A phenylalanine on one of the target's helices offers a greasy foothold amid charged side chains. The target is an EboA domain-containing protein from Algoriphagus, possibly a single domain of it, and the binder is a nanobody. Every structure here is modelled, and every verdict on binding comes from computation rather than measurement.

Target: MYELEALYAALPVMPFSKEMVGRAREGLRTNITSVFDAVALNNPYPSTYFDEDAWNQMVVKAIFMQRPLYKIQNSDQRANLALAGIIIDFAHERWAAGRDVMPELWRFVGPFISEENIQDIRKVVEGGDELEQKAALLACNMSDYPEAKALLKQYPKIEEKIKSGFITWEAIGQEAFERN

Starting nanobody: QVQLVESGGGLVQAGGSLRLSCAASGRDFILFAMGWFRQAQGKEREFVATIRFFSGATYYTNSVKGRFTISRDDATNTVYLQMNSLKPEDTAIYYCAAADIYVRGGYLKPSQVSYWGQGTQVTVSS

Co-folded model of the target and the binder:
Amino acid sequence: MYELEALYAALPVMPFSKEMVGRAREGLRTNITSVFDAVALNNPYPSTYFDEDAWNQMVVKAIFMQRPLYKIQNSDQRANLALAGIIIDFAHERWAAGRDVMPELWRFVGPFISEENIQDIRKVVEGGDELEQKAALLACNMSDYPEAKALLKQYPKIEEKIKSGFITWEAIGQEAFERN
Amino acid sequence: QVQLVESGGGLVQAGGSLRLSCAASGRDFILFAMGWFRQAQGKEREFVATIRFFSGATYYTNSVKGRFTISRDDATNTVYLQMNSLKPEDTAIYYCAAADIYVRGGYLKPSQVSYWGQGTQVTVSS
């Protein structure tokens, strides 16, 4: 257990770091939270060496295991359209089953809000609880899409808190943990 | 490293029922979906049913809708396929399948399967 954690935490500084991608991906197949976290959280290795498929699967598994997504290092630099599509499909599947989605997942959609998915964002803003609303509006703040900007402007108190740095992905993630 | 073990196959008359089960075992794994495929003699392996673990959502090939039900024991990585109103054309080897990657859409494709079972024979007599 601790040997695996130490191995995965050391990946960024080990010789032949690029060659260890297969080993890192194997570490992510676990249901053991501490082993998963050693690869996925506070670790620059995935953002540096994973291809897009490996990156996207890691993020989706972190969502499935309900890990604190704000601790995934360099996630905004690795934002991609394929991941946003996966996240939207996941949200639709959860909602069809009458279940919620974790608020932090909208971080991965924000840069890719478009005419195809704005109504999903609006659904959360208008029908979600306060934490979900904050997350959806923080995602709108990441967007260049005019309708997302217009949606954020409809909530000026929340927009002000976002612009001042009071509402952040870390704050949202920490509040979600306290609710559970 | 994940092993899938099927059970419940056998010989049954047309119109009858069988319940297949598949238990996933192994060290420290997590699955996103499990499902069933089947292969009739001389044919390619085809999708039958999937249950997705994120949501509990189920998906079926058209020829079994309304007759087969896939379910999961929430406490374990065990899935079941209840097969009712069996027809001779349901005769096949039934394979349990599991994915440890997220797959988009409802159906599980053979290329997305991480683990296969050994298969269990289902034979439906006229």
């Amino acid at each position: 257990m601790y040997e695996l954690e130490a191995l995965y935490a050391a990946l960024p500084v080990m010789p032949f770091s690029k060659e260890m991608v297969g080993r890192a991906r194997e570490g992510l197949r676990t249901n053991i939270t501490s082993v998963f976290d050693a690869v996925a959280l506070n670790n620059p290795y995935p953002s540096t060496y994973f291809d897009e498929d490996a990156w996207n699967q890691m993020v989706v598994k972190a969502i499935f295991m309900q890990r604190p997504l704000y601790k995934i290092q360099n996630s905004d630099q690795r934002a991609n359209l394929a991941l946003a599509g996966i996240i939207i499909d996941f949200a639709h599947e959860r909602w069809a089953a009458g279940r919620d989605v974790m608020p932090e997942l909208w971080r991965f959609v924000g840069p890719f809000i478009s005419e195809e998915n704005i109504q999903d964002i609006r659904k959360v803003v208008e029908g979600g609880d306060e934490l979900e609303q904050k997350a959806a509006l923080l995602a709108c703040n990441m967007s260049d899409y005019p309708e997302a900007k217009a949606l954020l402007k409809q909530y000026p108190k929340i927009e002000e808190k976002i612009k001042s740095g009071f509402i952040t992905w870390e704050a949202i993630g920490q509040e979600a943990f306290e609710r559970n | 490293q994940v092993q899938l073990v099927e059970s419940g196959g056998g010989l049954v008359q047309a119109g009858g029922s069988l319940r297949l089960s598949c238990a996933a075992s192994g060290r420290d794994f997590i699955l996103f979906a499990m499902g069933w495929f089947r292969q009739a003699q001389g044919k390619e392996r085809e999708f039958v049913a999937t249950i997705r673990f994120f949501s509990g959502a189920t998906y079926y090939t058209n020829s079994v809708k309304g007759r087969f039900t896939i379910s999961r024991d929430d406490a374990t990585n065990t899935v079941y396929l209840q097969m009712n109103s069996l027809k001779p054309e349901d005769t096949a080897i039934y394979y349990c399948a599991a994915a440890d990657i997220y797959v988009r859409g409802g159906y599980l494709k053979p290329s997305q399967v991480s683990y296969w079972g050994q298969g269990t024979q289902v034979t439906v007599s006229s």

Numbering runs sequentially along each chain, without an antibody scheme. Each step mutates the working design, the best nanobody so far, and is compared with it.

If Asp100 in CDR3 were changed to Tyr, would binding suffer?

Prediction: Yes, it would. Asp100 forms a salt bridge with the target's Arg29. Tyrosine packs against that arginine and hydrogen-bonds to it, but loses the charge pairing, which probably matters more. The starting nanobody remains the working design.

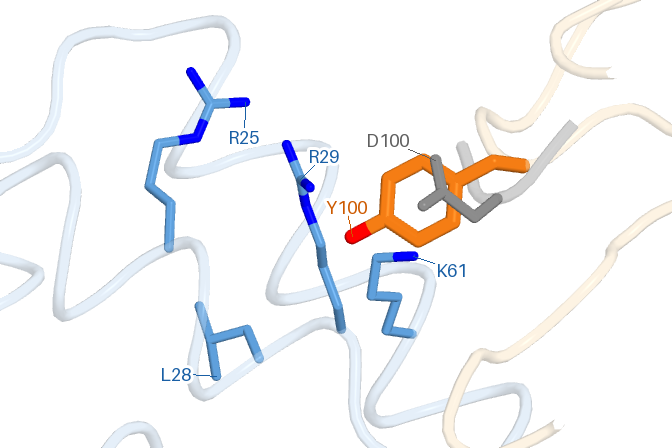
Asp100 to Tyr near target Arg29, with the old side chain gray, the new one orange and target residues blue. Here and below, any dashes link polar atoms that lie close in one sampled model; the text counts only contacts that most of the models share.

Does the variant with Ser55 to Val in CDR2 and Tyr102 to Gly in CDR3 bind less or more avidly?

Prediction: Far less avidly, so it is dropped. Ser55 hydrogen-bonds to the target's Glu93, and Tyr102 covers its Val60 and Ile86. The mutations remove a hydroxyl and a whole ring, but the variant cannot be placed reliably, so its contacts are unknown.

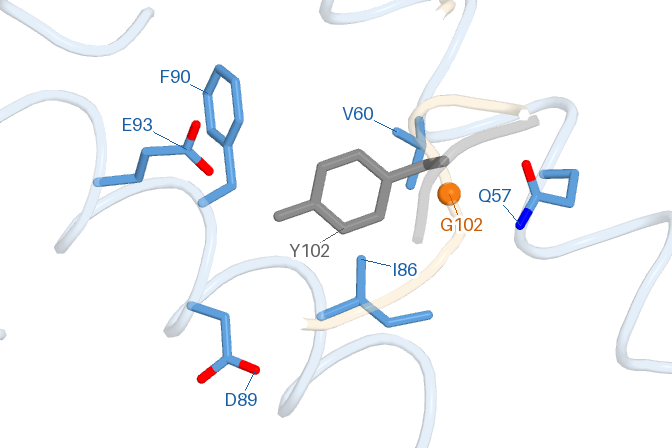
Tyr102 to Gly, overlaid near target Val60 and Ile86.

Should Leu31 to Asn in CDR1, with Tyr107 to Val in CDR3, bind worse?

Prediction: No, about the same. Binder position 31 only grazes the target's Phe64 either way, and position 107 makes no lasting contact, so little seems at stake. The working design is unchanged.

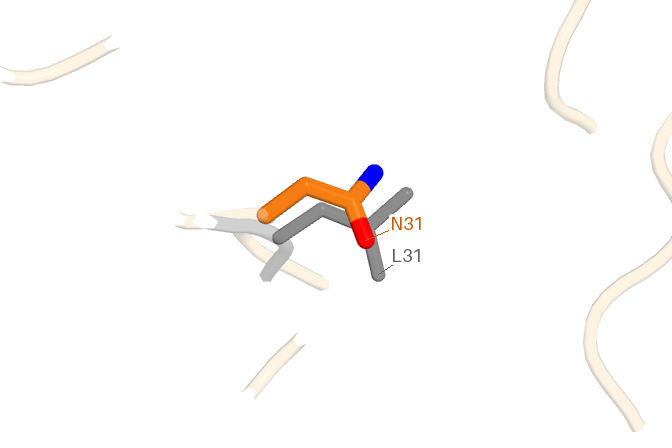
Leu31 to Asn, with no target residue near enough to draw.

Is Asp28 to Asn in CDR1, with Phe54 to Asn in CDR2, an upgrade or a downgrade?

Prediction: An upgrade, and both are kept. Binder position 28 still rests on the target's Ile32. Asn54 gives up the ring's contact with target Val60, stays against Phe64 and Phe90, and adds a hydrogen bond to Glu93, as does the binder's Tyr102. A polar amide plausibly suits this charged edge, though neither mutation is tested alone.

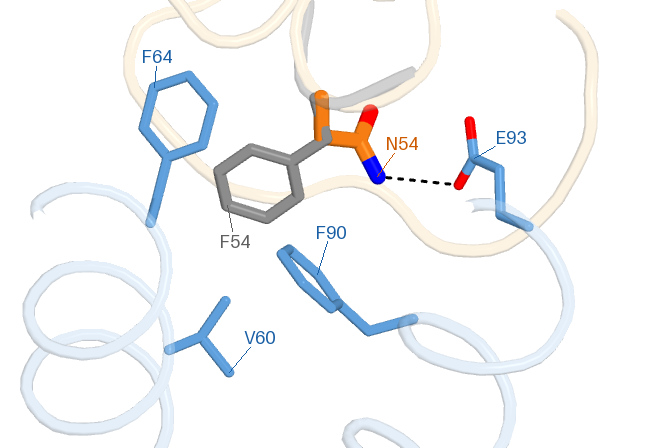
Phe54 to Asn near target Phe64, Phe90 and Glu93.

Does Phe32 to Leu in CDR1 damage binding?

Prediction: It doesn't; binding improves, and Leu32 is carried forward. The ring lies against the target's Val60, Lys61 and Phe64, whereas leucine keeps only Phe64. The binder's Asn54 gains a backbone hydrogen bond to target Arg99, while its Ser55 and Tyr102 lose their bonds to Glu93. The smaller side chain may fit more comfortably, but the contacts alone don't explain the gain.

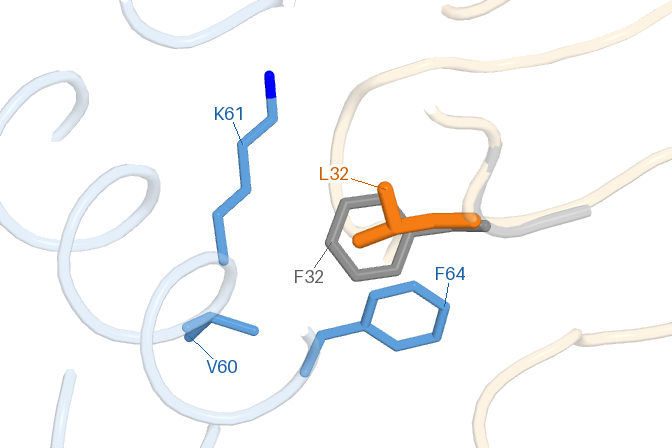
Phe32 to Leu near target Val60, Lys61 and Phe64.

If Phe29 became His and Leu31 became Tyr, both in CDR1, would binding suffer?

Prediction: No, it would improve, and both join the working design. Phe29's backbone bond to the target's Asn31 gives way to His29 packing against target Arg29, while Tyr31 still only brushes Phe64. The binder's Ile30 gains a backbone-to-backbone hydrogen bond with that arginine, and its Tyr102 regains Glu93. The pair may seat the loop better.

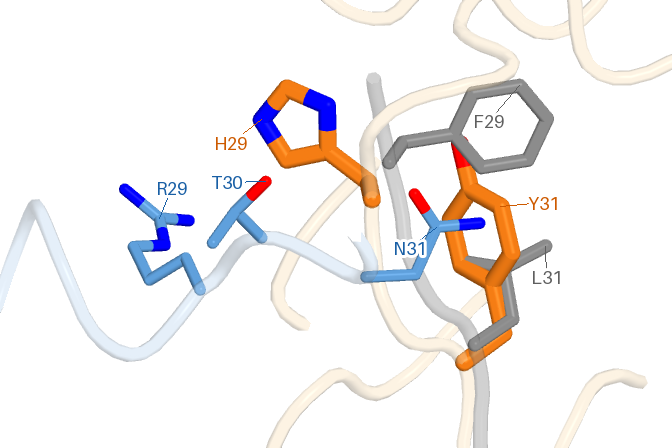
Phe29 to His and Leu31 to Tyr near target Arg29, Thr30 and Asn31.

Does Tyr102 to Ile in CDR3 bind less or more avidly?

Prediction: Less avidly, so Tyr102 stays. Isoleucine preserves the backbone bond to the target's Gln57 and the packing against Val60 and Ile86, but loses Phe90 and the hydrogen bond to Glu93. This spot appears to need tyrosine's reach and polar tip as well as its greasiness.

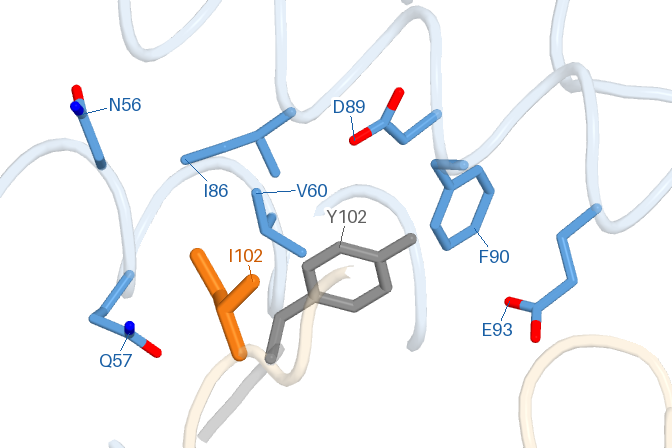
Tyr102 to Ile near target Val60, Ile86, Phe90 and Glu93.

Should Asn28 to Asp in CDR1, with Gly56 to Asp in CDR2, bind worse?

Prediction: No, it should bind better, and both are adopted. Restoring Asp28 leaves its contacts with the target's Thr30, Asn31 and Ile32 as they are. Gly56 scarcely reaches target Arg99, whereas Asp56 forms a salt bridge with it. That charge pair is a plausible explanation, although it is never tested separately.

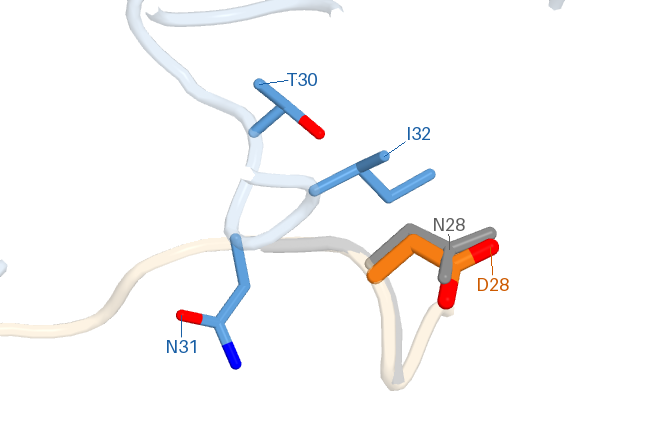
Asn28 to Asp near target Thr30, Asn31 and Ile32.

Is Ile30 to Glu in CDR1 an upgrade or a downgrade?

Prediction: A downgrade, so Ile30 stays. Glutamate still touches the target's Phe64 and Met65, but trades packing against Arg29 and Thr30 for Asn31 and Lys61. It forms no salt bridge, so a charge probably sits poorly compensated on a hydrophobic patch.

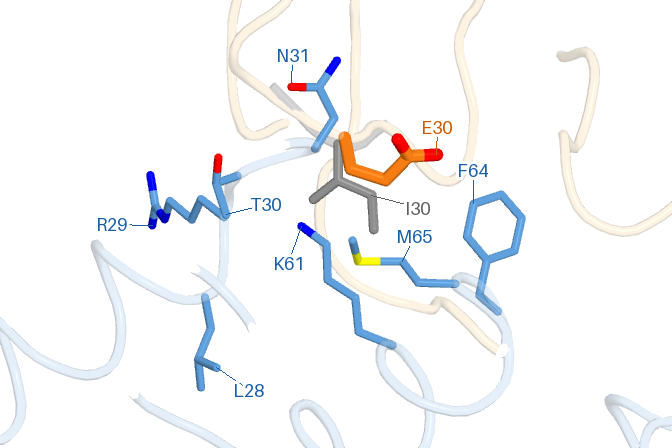
Ile30 to Glu near target Lys61, Phe64 and Met65.

Does His29 to Tyr in CDR1, with Ser55 to Tyr in CDR2, damage binding?

Prediction: It does, badly, and neither is kept. Tyr29 stays against the target's Arg29 and adds a hydrogen bond to Glu26. Tyr55 spreads from target Phe64 to Arg99, but the binder's Asn54 loses its packing on Phe90 and its bond to Glu93. The new ring may displace a well-placed neighbor.

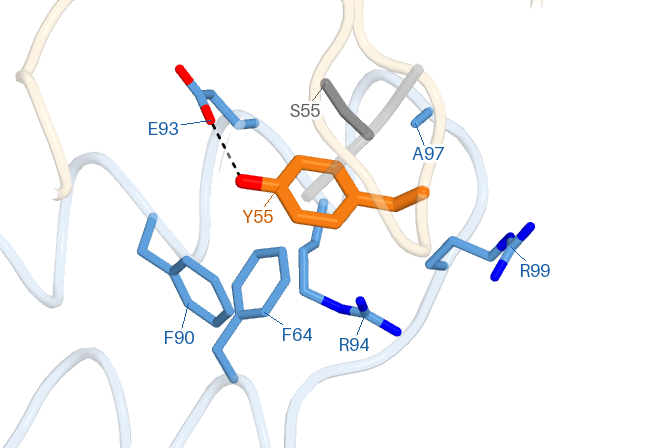
Ser55 to Tyr near target Phe90, Glu93 and Arg99.

If Arg52 in CDR2 became Asn and Tyr102 in CDR3 became Asp, would binding suffer?

Prediction: Yes, severely, and both are discarded. The variant has no dependable modelled position. Arg52's salt bridge and Tyr102's hydrogen bond both hold the target's Glu93, so removing them while adding a negative charge nearby is probably costly.

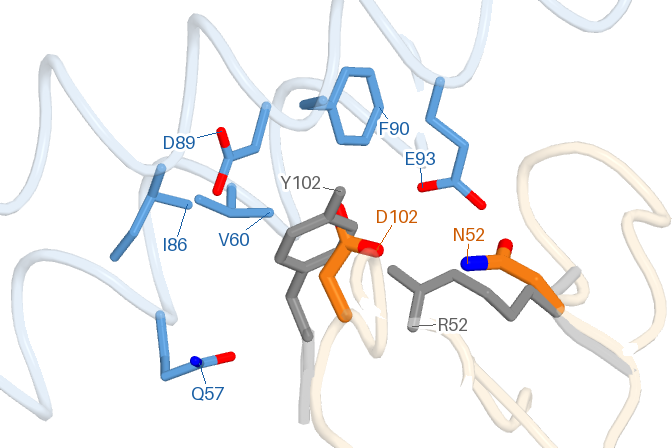
Arg52 to Asn and Tyr102 to Asp, overlaid near target Ile86, Asp89 and Glu93.

Does Leu32 to Phe in CDR1, with Asn54 to Trp in CDR2, bind less or more avidly?

Prediction: Far less avidly, so neither is retained. Phe32 regains the target's Val60, and Trp54 reaches its Phe64, but Asn54's side-chain bond to target Arg94 and backbone bond to Arg99 disappear. Both positions carry rings in earlier, weaker designs too, which suggests crowding.

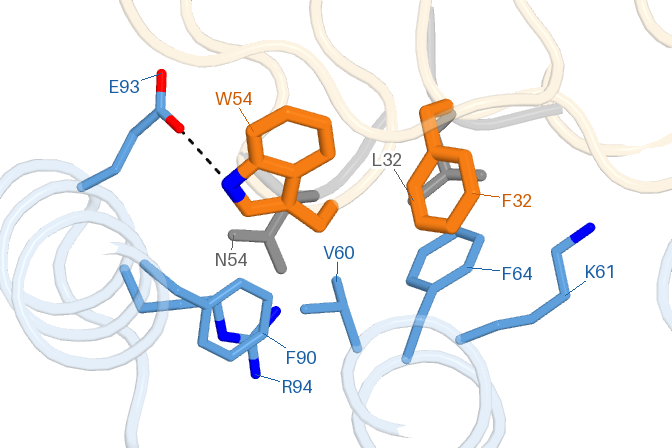
Leu32 to Phe and Asn54 to Trp near target Phe64, Phe90 and Arg94.

Should Ser55 to Leu in CDR2 bind worse?

Prediction: Yes, far worse, so Ser55 stays. Leucine touches the target's Arg94 and Ala97 but loses serine's hydrogen bonds to Glu93 and Arg99. The binder's Asn54 also loses its backbone bonds to target Arg94 and Arg99. A small polar residue seems to hold this turn in place.

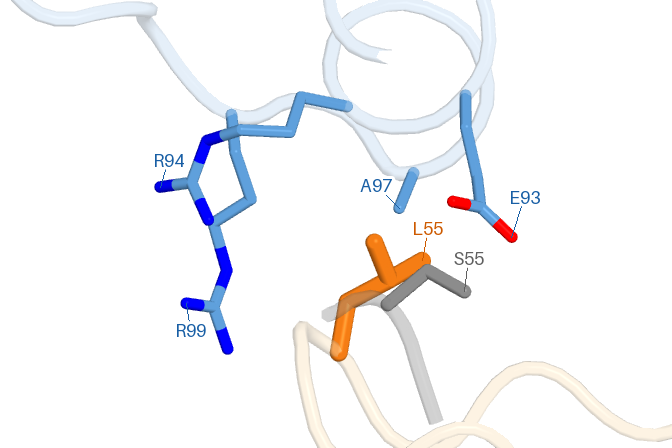
Ser55 to Leu near target Glu93, Arg94 and Ala97.

Is Asp100 to Trp in CDR3 an upgrade or a downgrade?

Prediction: A downgrade, and it is set aside. Tryptophan keeps the packing against the target's Arg29 and the backbone bond to Lys61, but not the salt bridge. As with tyrosine, a ring appears to be a poor substitute for charge.

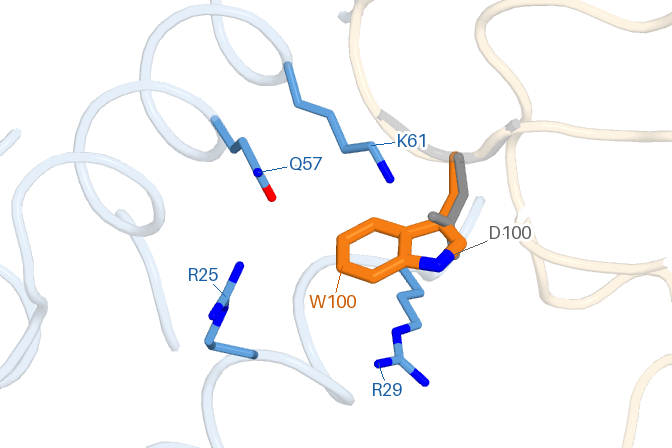
Asp100 to Trp near target Arg29 and Lys61.

Does Phe53 to Leu with Ser55 to Trp, both in CDR2, damage binding?

Prediction: It does, heavily, and the working design stands. Leu53 largely withdraws from the target's Phe64. Trp55 covers much the same broad surface as tyrosine, and again the binder's Asn54 loses target Phe90. Either mutation could be responsible, but touching more of the target is evidently not enough.

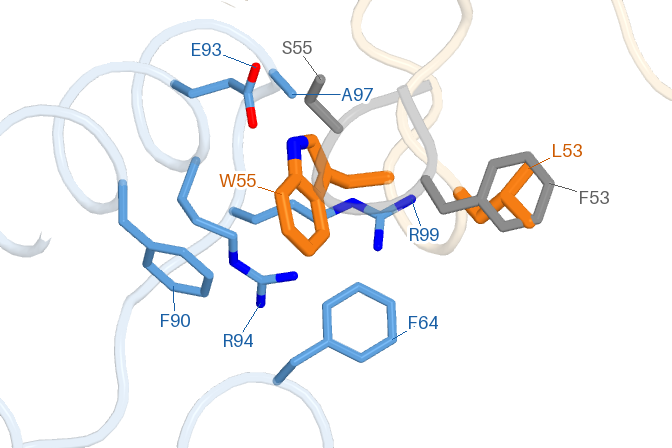
Phe53 to Leu and Ser55 to Trp near target Phe64, Phe90 and Glu93.

If Tyr31 in CDR1 and Ser55 in CDR2 both became Glu, would binding suffer?

Prediction: Yes, greatly, so both are rejected. Neither glutamate keeps a stable contact, and the binder's Ile30 slips off the target's Arg29, Thr30 and Phe64. Repulsion between Glu55 and target Glu93, serine's former partner, may contribute.

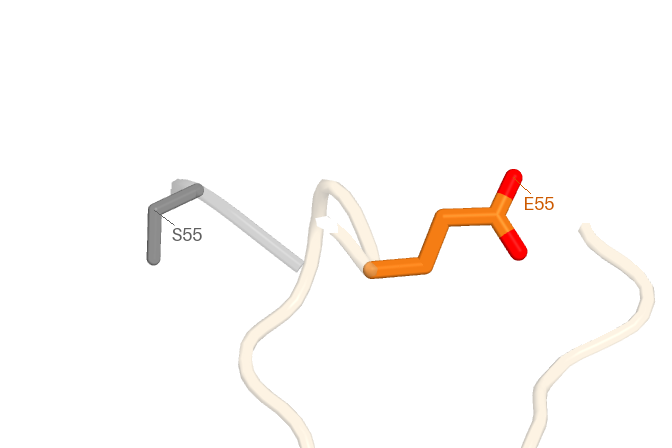
Ser55 to Glu, overlaid, with no target residue near enough to draw.

Does Asp28 to His with Leu32 to Glu, both in CDR1, bind less or more avidly?

Prediction: Far less avidly, and neither is kept. His28 retains aspartate's contacts with the target's Thr30, Asn31 and Ile32. Glu32 leaves target Phe64 and only skims Lys61, while the binder's Asn54 loses Glu93. Lost hydrophobic packing is a likely cause, though the two mutations are not separated.

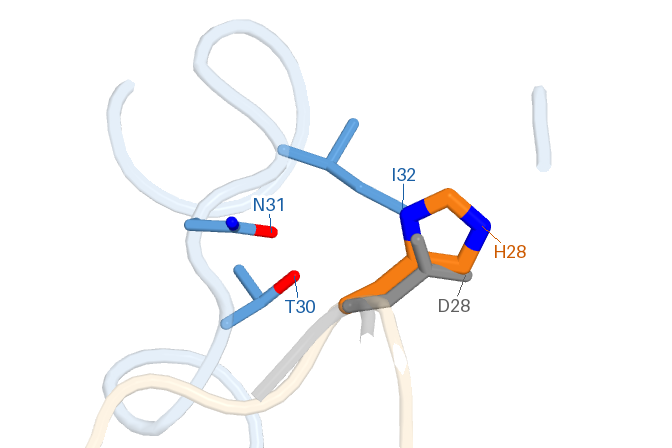
Asp28 to His near target Thr30, Asn31 and Ile32.

The best design overall differs from the start by His29, Tyr31, Leu32, Asn54 and Asp56. It has a confidently modelled interface and is predicted to bind far better.

Final nanobody: QVQLVESGGGLVQAGGSLRLSCAASGRDHIYLAMGWFRQAQGKEREFVATIRFNSDATYYTNSVKGRFTISRDDATNTVYLQMNSLKPEDTAIYYCAAADIYVRGGYLKPSQVSYWGQGTQVTVSS

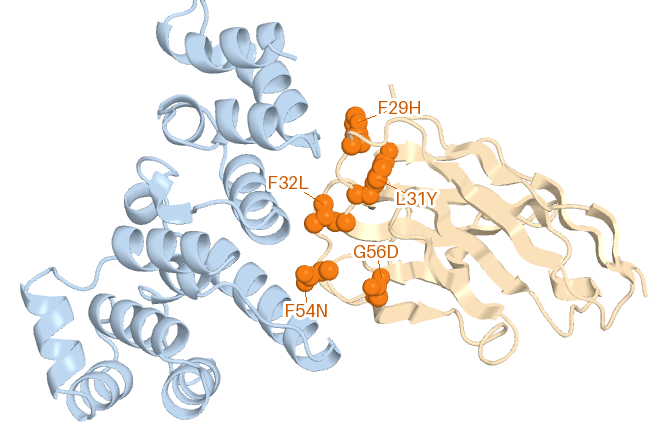
The final complex, with the target pale blue, the binder pale orange and side chains that differ from the start as orange spheres.

The predictions favor hydrophobic cover for the target's Phe64, from the binder's Ile30, Leu32 and Phe53, and a tyrosine at binder position 102 reaching from target Val60 and Ile86 to Glu93. Around that glutamate they favor the binder's Arg52 and the small polar pair Asn54 and Ser55. Opposite charges complete the rim: binder Asp100 meets target Arg29, binder Asp56 meets target Arg99, and binder Arg104, never mutated, meets target Asp89.

They disfavor acids at binder positions 30 and 32, large rings at 32, 54 and 100, shortening Tyr102, and enlarging Ser55, though several of these lessons rest on paired mutations. Matching size and charge appears to count for more than adding contact surface.